Substitutions in a minibinder against a DUF1090 family protein

The target was a DUF1090 family protein from the Telluria group.

Target sequence: MMQMKTLAVLACFMASGTTQASSATPKDVQAFIRNANACEHFAGEFDGSLSEKRQREIERSVVKHCQAAQKQLEQLSAKYKNDPRVSEIIRAQTNDSVTSFR

Starting binder sequence: MEELKRIVREFVEFVKRGNYSYDSLERFLRKRITAEQARDFYKALYDYFKDNPDSSLSRREKKKLLMFVLLFQIELEQEAERRSGRGSRSA

Structure prediction before any mutation:
Amino acid sequence: MMQMKTLAVLACFMASGTTQASSATPKDVQAFIRNANACEHFAGEFDGSLSEKRQREIERSVVKHCQAAQKQLEQLSAKYKNDPRVSEIIRAQTNDSVTSFR
Amino acid sequence: MEELKRIVREFVEFVKRGNYSYDSLERFLRKRITAEQARDFYKALYDYFKDNPDSSLSRREKKKLLMFVLLFQIELEQEAERRSGRGSRSA
């Protein structure tokens, strides 16, 4: 039934043809998604015209969330490697800011 | 600052070739930018994109590049702090 392409073939393959409910996503993966989204958000909020104080505040938030997301990504990828559904959720929710932060 | 503006132009030309990866961008910058220059490089790139509103780079791609450079800046600054600040203060 997956062939329902459910989301016009552009869905991340998580569904049986309906919206993916967050209750189907494990709590630890949900925490990762929050950190991954915050990592990208704060990296995108940084602006060359901001005061030095505001720039440093954003940098601290970037470090906090991007480091947490990277650690979670490693742990969760290993934990769920035998669960294709959850592994796909993790991969689909991993953004470039998380993967480029070292 | 003139040096950094030249490096920004070289960086943008490298990106415009269209086959870069985050690893290749990191290698490009590590060869040319020190930790002390990283914040100024971010600003020079930011100003470059403001002053050169178009080219073959989309608004989304420019933003992704700026976000990458910020993360690179933070990484370099943290590396430099670990080398100079830890354990060698007075002994």
């Amino acid at each position: 039934m997956m062939q329902m392409k459910t989301l016009a073939v552009l869905a991340c393959f998580m569904a049986s043809g309906t919206t993916q409910a967050s209750s189907a996503t494990p709590k630890d993966v949900q925490a990762f998604i929050r950190n991954a989204n915050a990592c990208e958000h704060f990296a995108g909020e940084f602006d060359g015209s901001l005061s030095e104080k505001r720039q440093r505040e954003i940098e601290r938030s970037v470090v906090k969330h991007c480091q947490a997301a990277q650690k979670q990504l490693e742990q969760l990828s290993a934990k769920y490697k035998n669960d294709p559904r959850v592994s796909e959720i993790i991969r689909a929710q991993t953004n470039d800011s998380v993967t480029s932060f070292r | 600052m003139e040096e950094l503006k030249r490096i920004v132009r070289e960086f943008v030309e490298f990106v415009k070739r269209g086959n870069y990866s985050y690893d290749s961008l990191e290698r490009f910058l590590r060869k040319r930018i020190t930790a002390e220059q990283a914040r100024d490089f971010y600003k020079a790139l930011y100003d470059y994109f403001k002053d050169n509103p178009d080219s073959s780079l989309s608004r989304r791609e420019k933003k992704k590049l700026l976000m990458f450079v910020l993360l690179f800046q933070i990484e370099l600054e943290q590396e430099a702090e670990r080398r100079s600040g830890r354990g060698s203060r007075s002994a």

All structures and binding effects described here were predicted by computation, and none was measured in a laboratory.

1. M67R. The modelled interface deteriorated relative to the starting design, which served as the first baseline. M67, on binder helix 4, had rested against target E40, A43 and G44. Arginine kept those contacts and added a salt bridge to E40. Elsewhere, binder K43 reached target G48, while binder K63 left target G44. The new charge pair brought no net benefit, possibly because it did not repay the cost of stripping water from arginine.

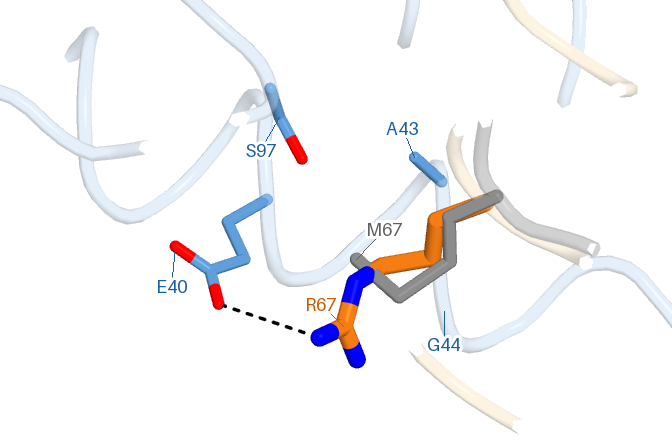
M67R near target E40, A43, G44 and S97, with the old side chain in gray, the new one in orange and target residues in blue. In every panel, a dashed line is a polar contact in that particular model; the description keeps to bonds found in a majority of the models.

2. Q78W caused a large deterioration in the modelled interface. Q78, on binder helix 4, had only grazed target V63, Q67 and F101, and tryptophan retained just a faint contact with Q67. The larger side chain therefore added no packing. Its rigid ring may have been hard to accommodate at this edge of the site, although such light contacts did not explain the size of the loss.

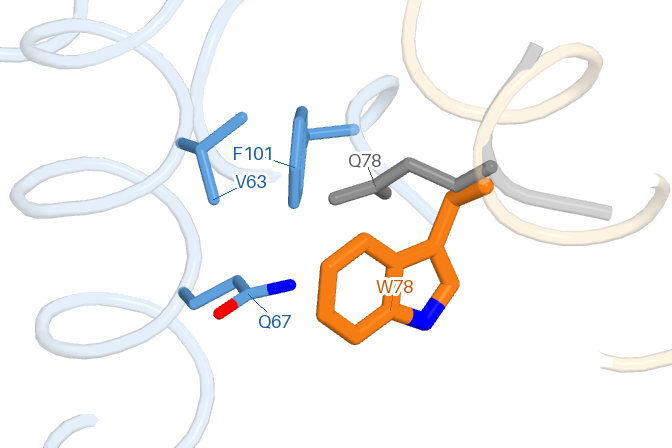
Q78W shown with target V63, Q67 and F101.

3. With Q78P, the modelled interface deteriorated sharply. The mutant could not be placed reliably on the target, so there were no new contacts to compare with the marginal ones of glutamine. Proline lacks the backbone amide hydrogen that a helix uses for hydrogen bonding, and a distortion of binder helix 4 was a plausible cause.

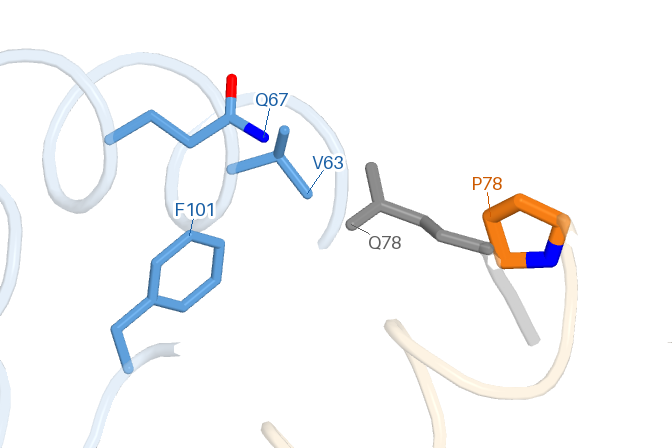
Q78P beside target V63, Q67 and F101.

4. M67S made the modelled interface deteriorate greatly. Serine still touched target A43 and formed a hydrogen bond to its backbone, but the contacts that methionine had made with target E40 and G44 disappeared. Since the long arginine had cost less than the short serine, this binder position appeared to need reach and packing surface.

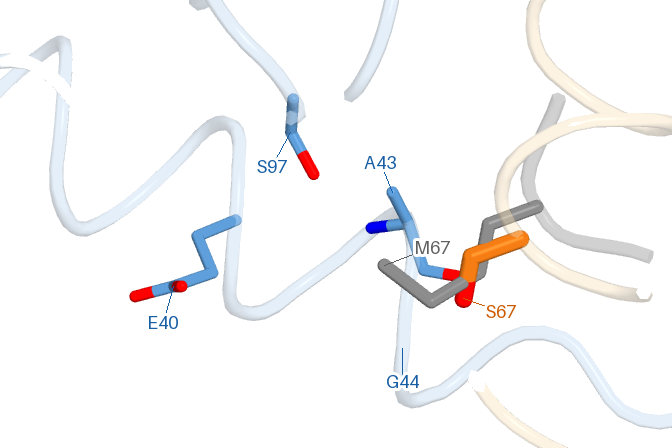
M67S shown with target E40, A43, G44 and S97.

5. The L70Q mutant showed a severe deterioration of the modelled interface. L70, on binder helix 4, had lain against target A43 and F46, a methyl group and an aromatic ring well suited to leucine. No dependable binding geometry emerged for glutamine. Its polar amide was probably a poor match for this nonpolar patch.

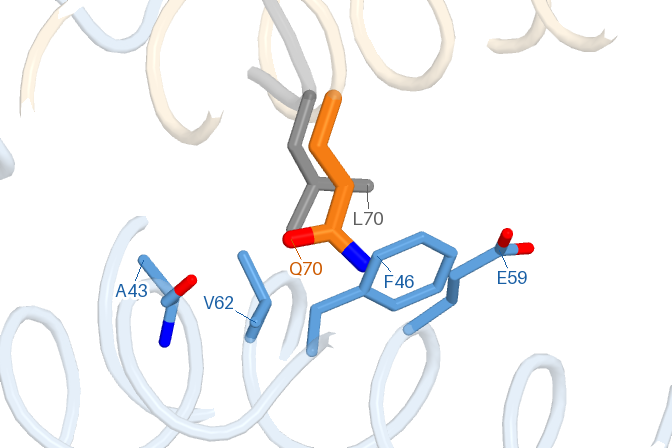
L70Q superimposed on the baseline pose, with target A43, F46, E59 and V62.

6. After Y46H, the modelled interface deteriorated. Y46, on binder helix 3, had covered D47 and G48 in a target loop and formed a hydrogen bond to D47. Histidine only brushed D47, which suggested that the smaller ring could not span the gap to the loop. A close approach of like charges, binder R39 and target R56, also disappeared without rescuing the mutant.

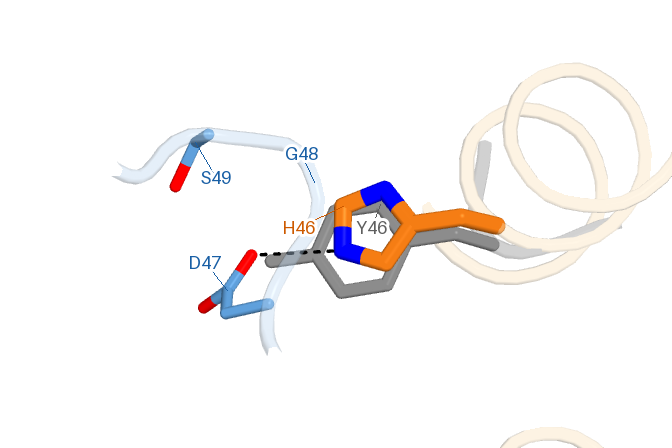
Y46H next to target D47, G48 and S49.

7. K63L. The modelled interface deteriorated substantially, and the mutant had no trustworthy placement on the target. K63, on binder helix 4, had leaned on target G44, a modest contact that did not account for so large an effect. Exchanging a charged, flexible side chain for a branched hydrophobic one may have been unsuitable at this position.

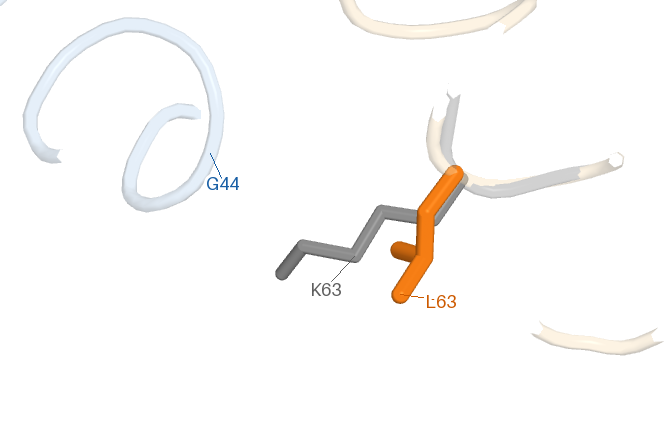
K63L overlaid on the baseline pose, with target G44.

8. With Y46W, the modelled interface improved. Tryptophan gave up the hydrogen bond to target D47 but stayed against D47 and G48 and extended to S49. Binder Y42 also gained contact with target D47, while binder F68 parted from target S100. Taken with the histidine result, this suggested that broad coverage of the loop mattered more than the tyrosine hydroxyl. Y46W was carried forward as the new baseline.

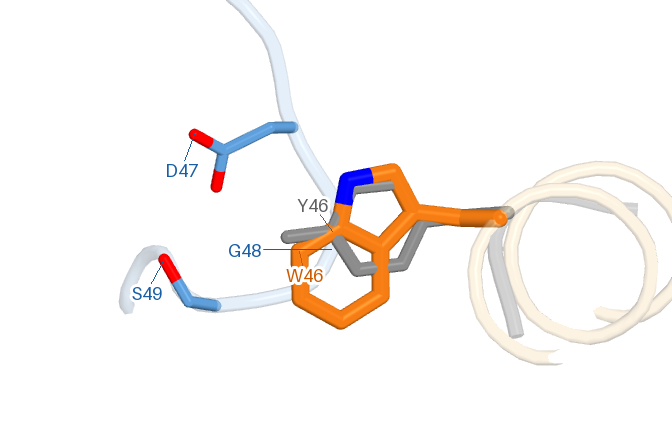
Y46W next to target D47, G48 and S49.

9. M67R, made on the Y46W baseline, left the modelled interface essentially unchanged. Arginine exchanged the packing of methionine on target E40 for a salt bridge and remained against target A43 and G44. As before, binder K43 gained target G48 and binder K63 lost target G44. The cost of this substitution seemed to depend on the surrounding design, but the salt bridge gave no net gain in either setting. M67 was retained.

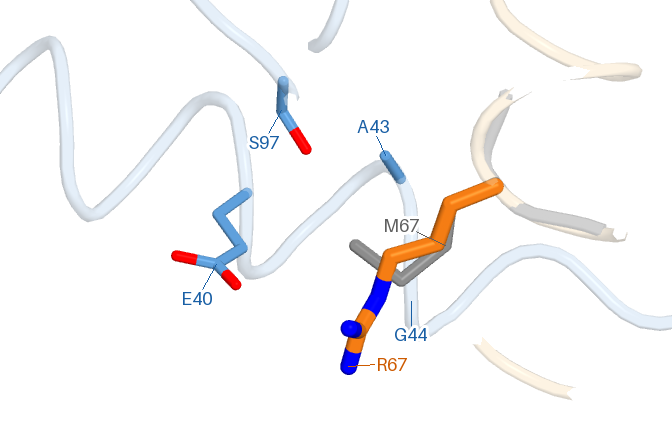
M67R in the Y46W background, with target E40, A43, G44 and S97.

10. Y42H led to a deterioration of the modelled interface. Y42, on binder helix 3, had formed a hydrogen bond to the backbone of target F46 and sat against both F46 and D47. Histidine preserved only the packing on F46. The shorter side chain probably could not reach as far along the loop, though the mutant did not separate the value of the hydrogen bond from that of the packing.

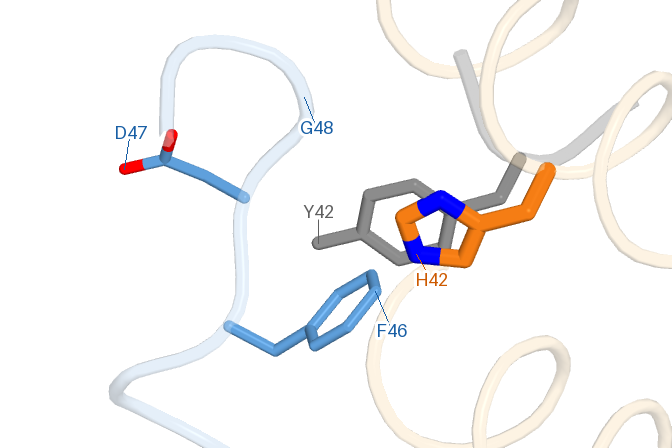
Y42H beside target F46, D47 and G48.

11. In the Q73I mutant, the modelled interface deteriorated. Q73, on binder helix 4, had supplied a hydrogen bond to target E59, whereas isoleucine made no persistent contact with the target. A new contact between binder K43 and target G48 did not compensate. The likely cost was the removal of a polar partner for the E59 carboxylate, a role that a hydrocarbon side chain cannot fill.

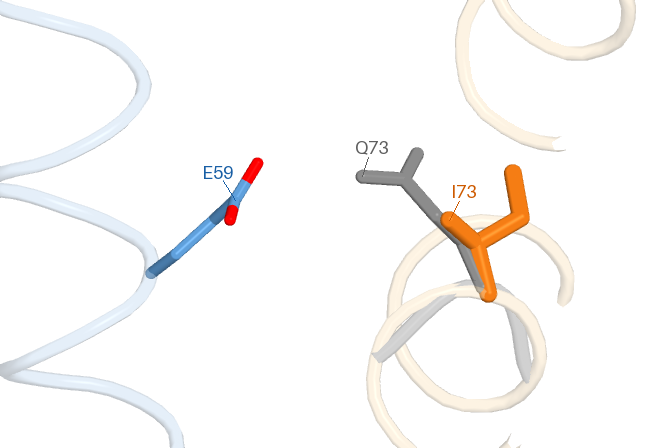
Q73I shown with target E59.

12. L71F improved the modelled interface. L71, on binder helix 4, had touched target S97 and F101. Phenylalanine kept both and also reached target A43, V62 and S100, apparently filling a largely nonpolar recess more completely. Binder R39 gained packing on target E52 and a hydrogen bond to target Q55. Binder M67 shifted from target A43 and G44 to D96, and binder K63 lost target G44. The baseline became Y46W/L71F.

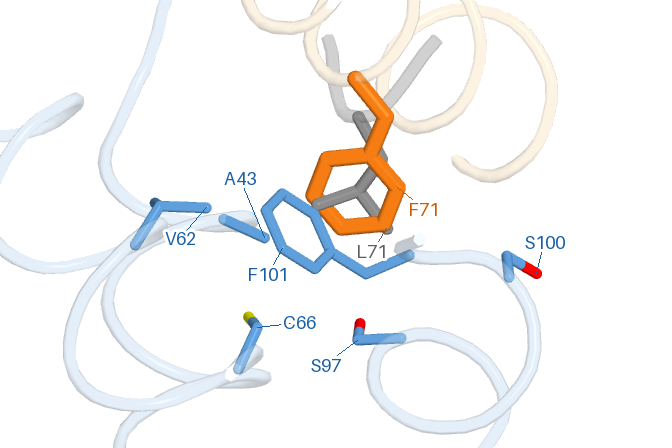
L71F among target A43, V62, C66, S97, S100 and F101.

13. F71W. The modelled interface deteriorated steeply. Tryptophan lay against target F101 and R102, having lost the contacts of phenylalanine with A43, V62, S97 and S100. Binder K64 and M67 picked up some packing, but the hydrogen bonds from binder Y22 to target D96 and from binder Y42 to the target F46 backbone were lost, as was the contact of binder R39 with target E52. The indole seemed too large for the recess, disturbing the fit well beyond its own position.

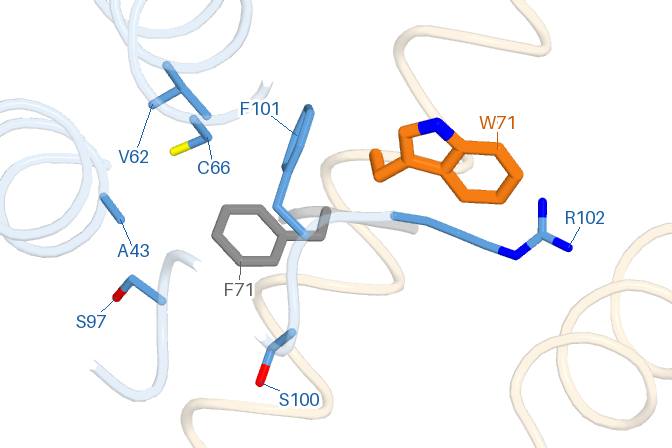
F71W among target A43, V62, C66, S97, S100, F101 and R102.

14. With Q78M, the modelled interface stayed about the same. Methionine skimmed target V63 and Q67 just as glutamine had. In light of the tryptophan and proline mutants, this binder position appeared to tolerate a flexible, helix-compatible side chain while contributing little direct contact. The baseline kept Q78.

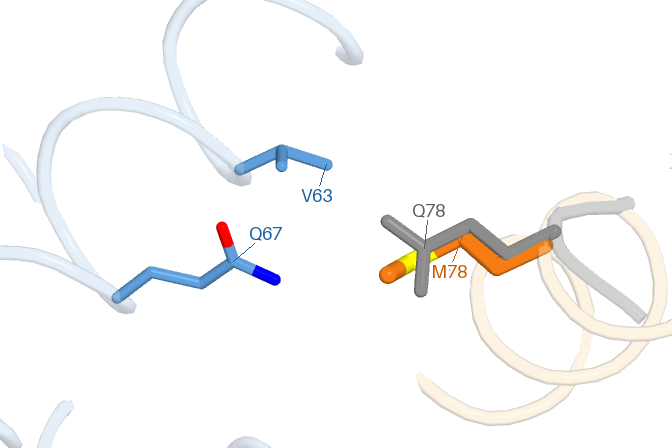
Q78M beside target V63 and Q67.

15. L70W produced a large deterioration of the modelled interface. In the baseline, leucine had nestled against target F46, and the mutant yielded no reliable bound arrangement from which to read contacts. Crowding by the indole was a reasonable inference. Together with L70Q, the result suggested that binder position 70 needed both nonpolar character and moderate size.

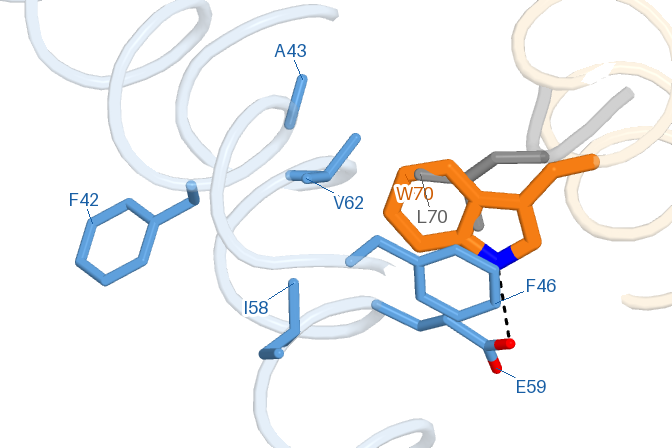
L70W superimposed on the baseline pose, with target F42, A43, F46, I58, E59 and V62.

16. Following R39S, the modelled interface deteriorated. R39, on binder helix 3, had stretched along target E52 and R56, with a hydrogen bond to Q55 and a salt bridge to E59. Serine held no stable target contact, and binder M67 also lost target D96. The interactions of arginine seemed to outweigh any repulsion from the positive charge of target R56, and R39 stayed in the baseline.

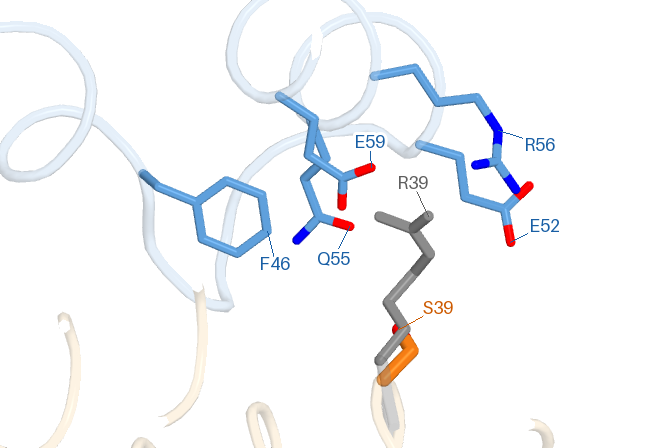
R39S shown with target F46, E52, Q55, R56 and E59.

The best design overall was Y46W/L71F. Its modelled interface was greatly improved over that of the starting design, and the complex was predicted with confidence.

Final binder sequence: MEELKRIVREFVEFVKRGNYSYDSLERFLRKRITAEQARDFYKALWDYFKDNPDSSLSRREKKKLLMFVLFFQIELEQEAERRSGRGSRSA

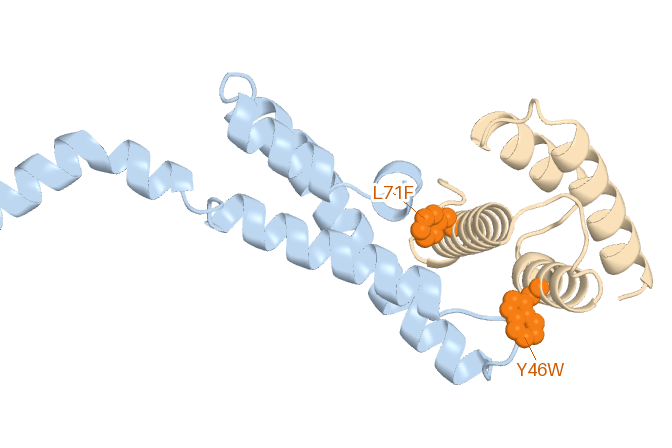
The whole final complex, with the target in pale blue, the binder in pale orange and the substituted side chains W46 and F71 as orange spheres.

For this target, the predictions favored a closely sized hydrophobic center on binder helix 4. Phenylalanine at 71 fitted among target A43, V62, S97, S100 and F101, and leucine at 70 met target F46. Binder I74, which was never varied, extended this surface over target E59, V62, V63 and F101. Position 67 favored a long side chain, with methionine ending up against target D96 and S97. On binder helix 3, large aromatics suited the target loop from F46 to S49, with tyrosine at 42 and tryptophan at 46.

Around that center, the predictions favored keeping polar partners for target E59, namely binder R39 and Q73. The final model also held a hydrogen bond from binder Y22 to target D96 and salt bridges from binder D23 and E26 to target R102, although no mutant tested those positions. The binder changes to avoid, according to the predictions, were tryptophan at 70, 71 or 78, proline at 78, glutamine at 70, leucine at 63, isoleucine at 73, and smaller side chains at 39, 42, 46 or 67.